Student: The target is a HEAT repeat domain-containing protein from Actinomycetes.

Target sequence: MEEWRALVAAEREVAQCRAEVNQLPSRVELLAKALSSSSAWDRSAALDFLHLFPEDVPKLLDLLVDLSLSTGWALPAREAIRAARKEIDPSKFARVALKCLSSGEVEDYLRLADVLAEVEAWEALSAVIGKAAESGDPEIREVSRSFTESHGGMLP

Starting minibinder: SLSNAEGERRLAGDPELLELYKETAQKVDNNKFTQMKTRQEMAKNEAKLAAGEDVEFHQKRKRFLENELRLLKAMLVRAKERLDEIAAQ

Predicted structure:
Amino acid sequence: MEEWRALVAAEREVAQCRAEVNQLPSRVELLAKALSSSSAWDRSAALDFLHLFPEDVPKLLDLLVDLSLSTGWALPAREAIRAARKEIDPSKFARVALKCLSSGEVEDYLRLADVLAEVEAWEALSAVIGKAAESGDPEIREVSRSFTESHGGMLP
Amino acid sequence: SLSNAEGERRLAGDPELLELYKETAQKVDNNKFTQMKTRQEMAKNEAKLAAGEDVEFHQKRKRFLENELRLLKAMLVRAKERLDEIAAQ
């Protein structure tokens, strides 16, 4: 009984803190620092916040897409992006996605293509598929072929 | 393996190794937290599957989360080994 009351009180306190953060004029800068933090607690809190209050997601898209490639962060990053998908300019999304592929690793192509398909960012997915098709790495070209086969009907 | 406090005490005289140790120790703590969050998502996803909700989506998500947990476990083992290596300098 006391443990339950304590849980409810803590949840109310968290909700109040989120409302206060939502009112801060420096909110976007605070969220960017939290997403970039070495603290998993800060990153998790920022991702939870953006899922509930997705207004700032378009302004933080670079950081969120980058996090979507990280082990353990992909799912919460996808959820935040999904929450704001209709507010994200498709051309900007495509540019951000292509920037995240600068390392040229096949795992980045796979994870990014999967993220973009899940959040239905079809213009950005088309751009990633196109870049993958031009790669000198046959494993990356296979990402292009595979996602064209599975999602080609959705692409613009 | 040493507690983080024990490792830090052994390295007090070597600022560069101490900093590397602290950074690696934070990766261990972050990994443990991230595994906890991943297991919570796995439990929520299993409830959706048991309820028959959007089965194809949650089956794909199950495979994704299982792979994430496998990778996190491997990363944790390596990070702990790295802590021991640094402390043995």
């Amino acid at each position: 009984m006391e443990e339950w009351r304590a849980l409810v009180a803590a949840e109310r306190e968290v909700a109040q803190c989120r409302a206060e953060v939502n009112q801060l004029p420096s909110r976007v800068e605070l969220l960017a620092k939290a997403l970039s933090s070495s603290s998993a607690w800060d990153r998790s809190a920022a991702l939870d916040f953006l899922h509930l209050f997705p207004e700032d997601v378009p302004k933080l898209l670079d950081l969120l897409v980058d996090l979507s490639l990280s082990t353990g962060w992909a799912l919460p990053a996808r959820e935040a992006i999904r929450a704001a998908r209709k507010e994200i300019d498709p051309s900007k999304f495509a540019r951000v996605a292509l920037k995240c592929l600068s390392s040229g690793e096949v795992e980045d192509y796979l994870r990014l293509a999967d993220v973009l398909a899940e959040v239905e960012a079809w213009e950005a997915l088309s751009a990633v598929i196109g870049k993958a098709a031009e790669s000198g790495d046959p494993e990356i070209r296979e990402v292009s072929r595979s996602f064209t086969e599975s999602h080609g009907g959705m692409l613009p | 393996s040493l507690s983080n406090a024990e490792g830090e005490r052994r390295l007090a005289g070597d600022p560069e190794l101490l900093e590397l140790y602290k950074e690696t120790a934070q990766k261990v703590d972050n990994n443990k937290f991230t595994q906890m969050k991943t297991r919570q998502e796995m439990a929520k996803n299993e409830a959706k599957l048991a309820a028959g909700e959007d089965v194809e989506f949650h089956q794909k998500r199950k495979r994704f989360l299982e792979n994430e947990l496998r990778l996190l476990k491997a990363m944790l083992v390596r990070a702990k080994e790295r802590l021991d290596e640094i402390a043995a300098q």

Tutor: Every structure and binding outcome here is predicted by computation rather than measured.

Student: The first trial is T34L+R78K. The binder's T34, in helix 2, rests on target G72, while its R78 has no steady contact.

Tutor: Predicted affinity rises sharply, making this the best design so far. L34 touches target W73 as well as G72, and K78 makes no lasting contact. Leucine's larger nonpolar surface probably suits the tryptophan, though neither substitution is tested alone.

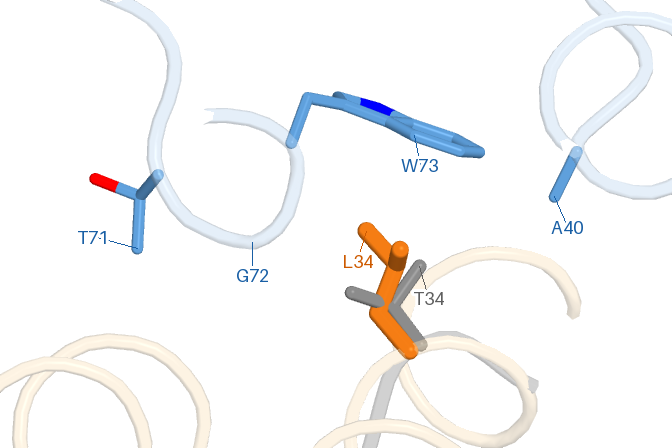
T34L beside target G72 and W73, with the old side chain gray, the new one orange and target residues blue. Here and below, any dashes link polar atoms that lie close in one sampled model; the text counts only contacts that most of the models share.

Student: What about F33Y+L71F+M75E? Binder F33 lies against target A40, W41 and S44; binder L71 and M75, in helix 3, touch target T71.

Tutor: Together they are expected to hurt badly. No reliable pose emerges, so contacts cannot explain it. Added bulk or charge near target T71 may contribute.

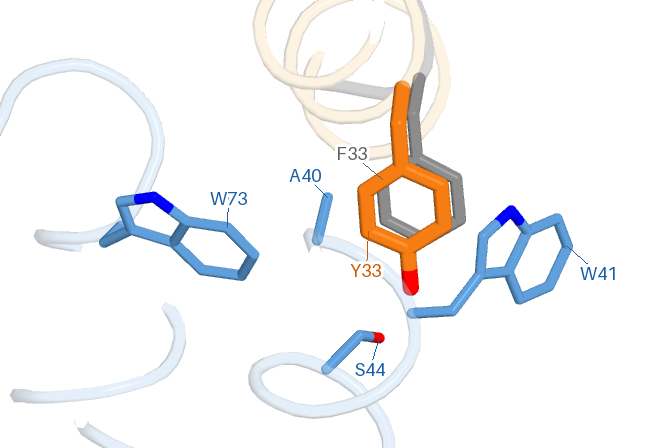
F33Y laid onto the earlier pose, near target A40, W41 and S44.

Student: And Q26L+E68S? Binder Q26 grazes target S38. Binder E68 touches target T71, hydrogen-bonds to the G72 backbone and forms a salt bridge with R111.

Tutor: Predicted affinity falls steeply, and the placement becomes uncertain. Serine is short and uncharged, so it probably cannot replace glutamate's interactions.

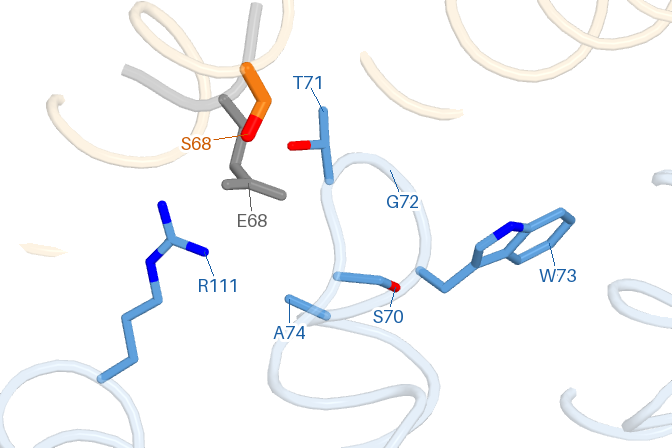
E68S near target T71, G72 and R111.

Student: Suppose we take F57L+E68N. Binder F57 has no stable contact here, and E68 holds target T71, G72 and R111.

Tutor: Expect that to hurt greatly. L57 finds no steady partner, and N68 only brushes target T71 and G72, without the salt bridge. Binder F33 gains target W73, but binder F64 loses target R78 and binder L71 loses target T71. Glutamate's reach and charge may steady this whole region.

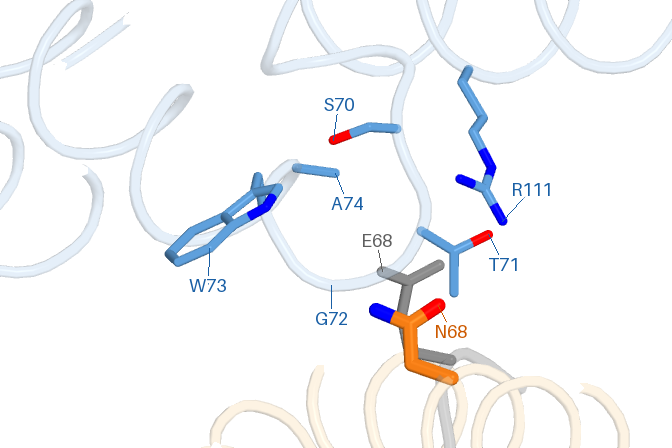
E68N near target T71, G72 and R111.

Student: How does E41R+L65E+V77P fare? Binder E41 sits on target L75, which binder L65 hardly reaches. Binder V77 has no regular partner.

Tutor: Predicted affinity rises, and all three substitutions carry forward. R41 lies on target P76, binder E65 and F64 now pack against target L75, and P77 stays without a partner. Closer packing there may explain the gain. Proline usually strains helices, so P77 could simply be tolerated.

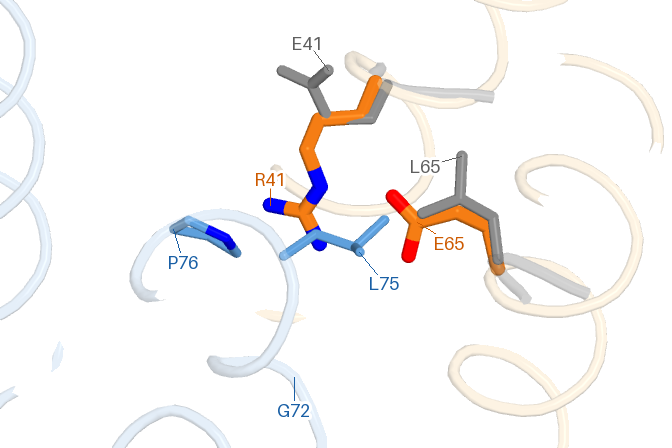
E41R and L65E around target G72, L75 and P76.

Student: Consider K37R+E68K. Binder K37 skims target S44, and E68 is paired with target R111.

Tutor: There is a large fall in predicted affinity, and the binder sits differently. K68 touches target F147 and pairs with D114, while R37 pairs with target E118 but approaches the positive R78. Charge reversal probably pushes position 68 away from target R111, and the new salt bridges apparently do not compensate.

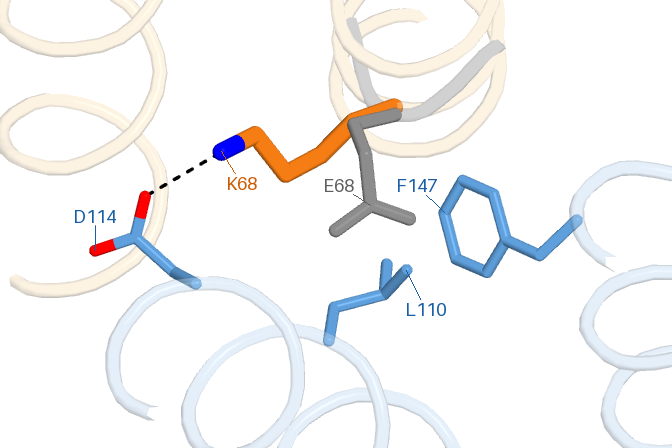
E68K near target L110, D114 and F147, with the old binder laid onto the new pose.

Student: What of F64L+E68Q? Binder F64 covers target A74 and L75, and E68 retains its contacts with target T71, G72 and R111.

Tutor: These are expected to hurt severely, with no dependable pose. Glutamine keeps glutamate's length, suggesting that charge matters, but losing the aromatic ring at 64 could also be responsible.

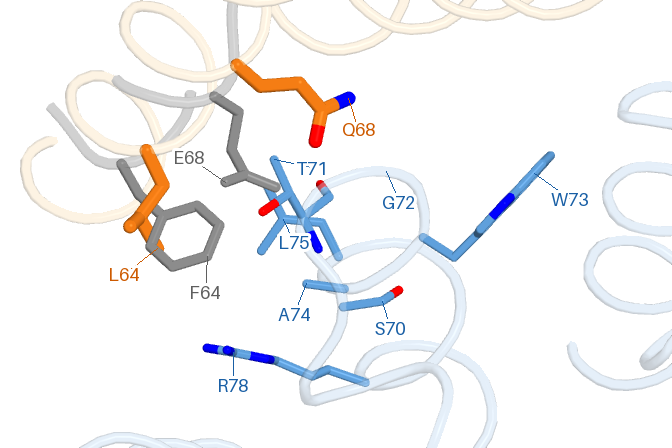
E68Q and F64L near target T71, G72, A74 and L75.

Student: And E65V+E68Y? Binder E65 leans on target L75, while E68 links the target's G72 loop to R111.

Tutor: Predicted affinity drops far below that of the best design so far, and no convincing complex forms. Tyrosine is bulky and cannot make the salt bridge; valine, a poor helix former, may add to the loss.

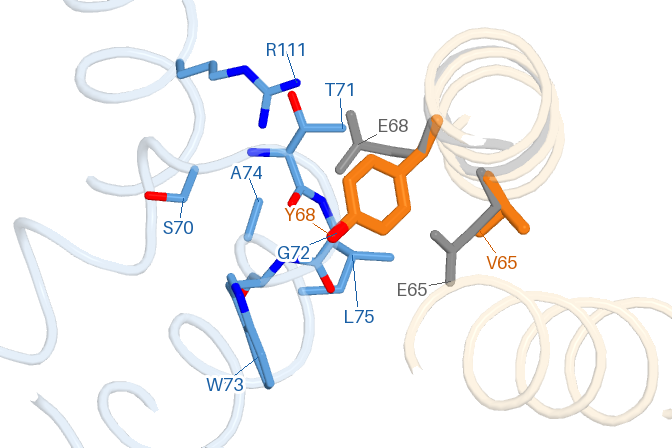
E68Y and E65V laid onto the earlier pose, near target G72, L75 and R111.

Student: Now R61H+L71K. Binder R61 touches target L75 and forms salt bridges with E79 and E118, close to the positive R82. Binder L71 rests on target T71.

Tutor: The pair is expected to help and joins the best design so far. H61 packs on target L75 and E118, hydrogen-bonding to the latter. K71 keeps target T71 and gains a salt bridge with E107, despite nearby R111. Binder R41 also gains a hydrogen bond to the target's G72 backbone. These bonds, and less repulsion from target R82, may outweigh the lost salt bridges.

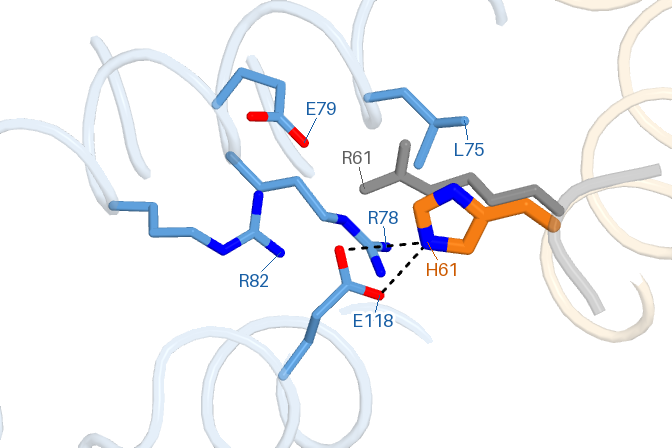
R61H among target L75, E79, R82 and E118.

Student: What happens with R41Q+K71E? Binder R41 contacts target P76 and the G72 backbone, and K71 pairs with target E107.

Tutor: Predicted affinity plunges, and the pose is unresolved. Glutamate at 71 would plausibly repel target E107, while glutamine may be too short to do arginine's job.

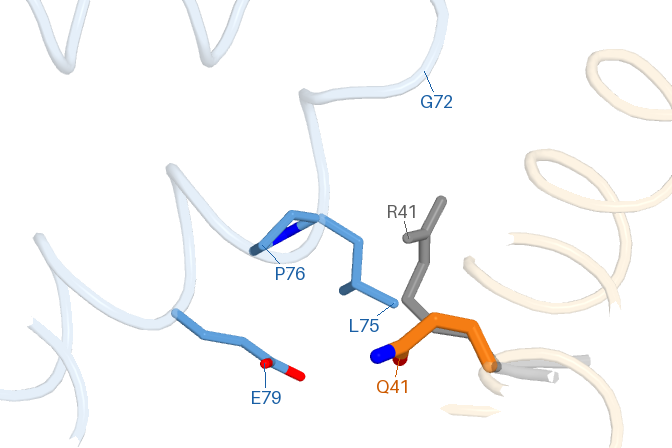
R41Q near target G72, L75 and P76.

Student: And E65L+K71M? Binder E65 touches target L75; binder K71 lies on target T71, near E107 and R111.

Tutor: That is expected to hurt, though less drastically. L65 and M71 keep the packing, but the salt bridge to target E107 disappears, as does binder E68's to target R111. Packing alone seems a poor replacement for these charge pairs.

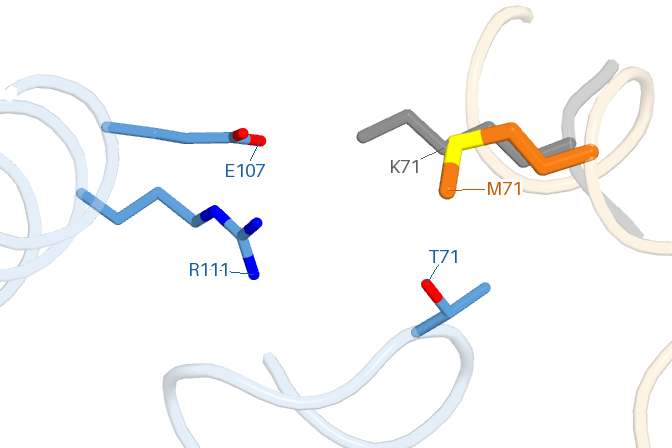
K71M near target T71, E107 and R111.

Student: Take F33Y+H61F. Binder F33 sits on target A40, W41 and S44, and H61 contacts target L75 and E118.

Tutor: Predicted affinity falls a long way. Y33 keeps its packing and adds a hydrogen bond to target S44, but F61 retains only target L75. Binder F57 also loses contact with target E118, and binder R41 its bond to target G72. Phenylalanine's inability to hydrogen-bond at 61 is a likely cause, although Y33 appears in an earlier large loss too.

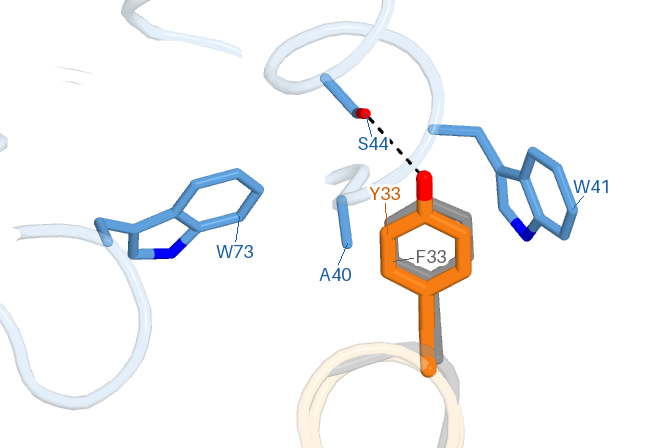
F33Y against target A40, W41 and S44.

Student: How about F33E+R41M? Binder F33 meets the patch around target W41, and binder R41 meets target G72 and P76.

Tutor: The combination is expected to hurt heavily, leaving no trustworthy pose. Glutamate probably suits that largely nonpolar patch poorly, and methionine cannot donate arginine's hydrogen bond.

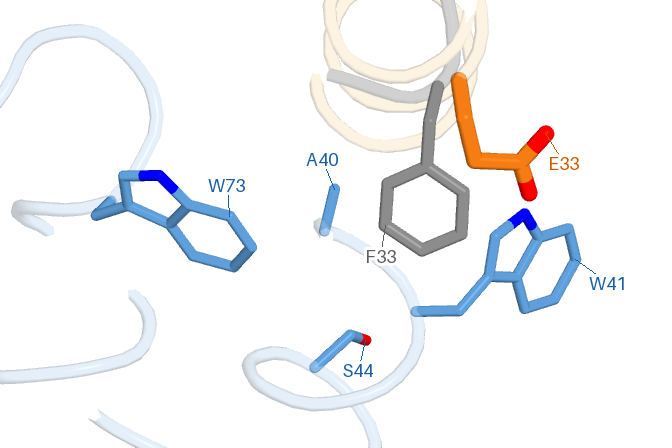
F33E laid onto the earlier pose, near target A40, W41 and S44.

Student: And N30L+F33I+K37L? Binder N30 touches target A40 and hydrogen-bonds to the S38 and A40 backbone. Binder F33 adjoins target W41, and K37 just reaches target S44.

Tutor: Predicted affinity is much lower, and the binder's position is unclear. Leucine cannot make asparagine's hydrogen bonds and isoleucine lacks a flat ring, so either could matter.

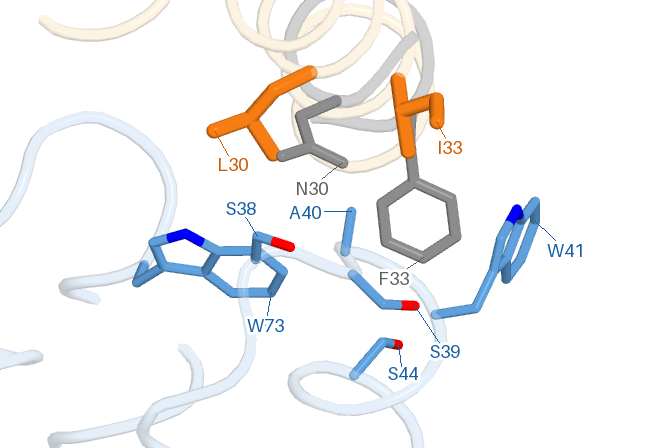
F33I and N30L near target S38, A40, W41 and S44.

Student: What about F33M+E68G? Binder F33 packs on target A40, W41 and S44, and E68 engages target T71, G72 and R111.

Tutor: A steep fall in predicted affinity follows, without a credible pose. Glycine removes the charged side chain and may loosen helix 3, so methionine's own effect is unknown.

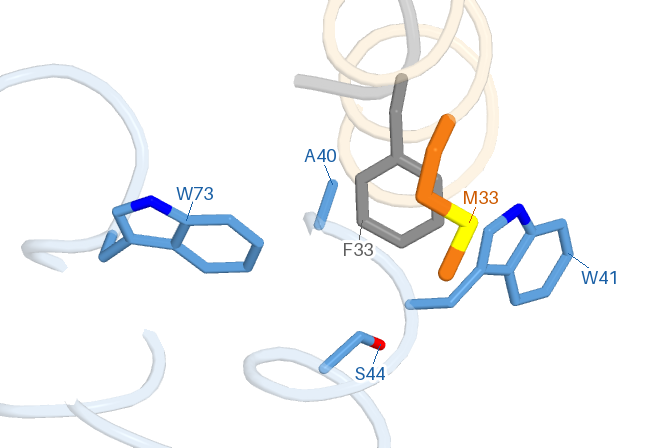
F33M near target A40, W41 and S44.

Student: Which design comes out best overall?

Tutor: The one carrying T34L+E41R+R61H+L65E+L71K+V77P+R78K. Its predicted binding is far better than the starting design's, and its interface is modelled with confidence.

Final sequence: SLSNAEGERRLAGDPELLELYKETAQKVDNNKFLQMKTRQRMAKNEAKLAAGEDVEFHQKHKRFEENELRKLKAMLPKAKERLDEIAAQ

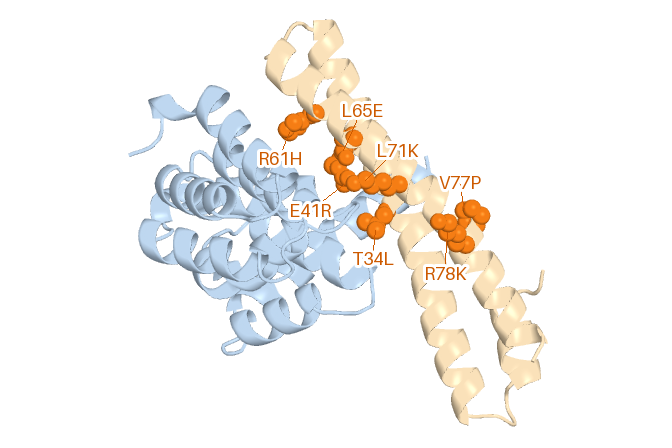
The final complex, with the target pale blue, the binder pale orange and side chains that differ from the start as orange spheres.

Student: What does this target want from a binder?

Tutor: On binder helix 2, the predictions favor N30 bonding to the target's S38 and A40 backbone, aromatic F33 against A40, W41 and S44, nonpolar L34 on G72 and W73, and a long hydrogen-bond donor, R41, reaching G72 and P76.

On helix 3, they favor acidic E68 engaging target G72 and R111, and basic K71 opposite target E107. Binder H61 offers target E118 a hydrogen bond, F64 and E65 pack on target L75, and K60 and L72, both unvaried, meet target D114 and T71 respectively.

Every trial replacing binder E68 or F33 is expected to hurt greatly, though substitutions always come in groups, so individual contributions remain inferred. The predictions argue against removing or reversing the charges at 68 and 71, giving up phenylalanine at 33, or placing side chains that cannot donate hydrogen bonds at 30, 41 and 61.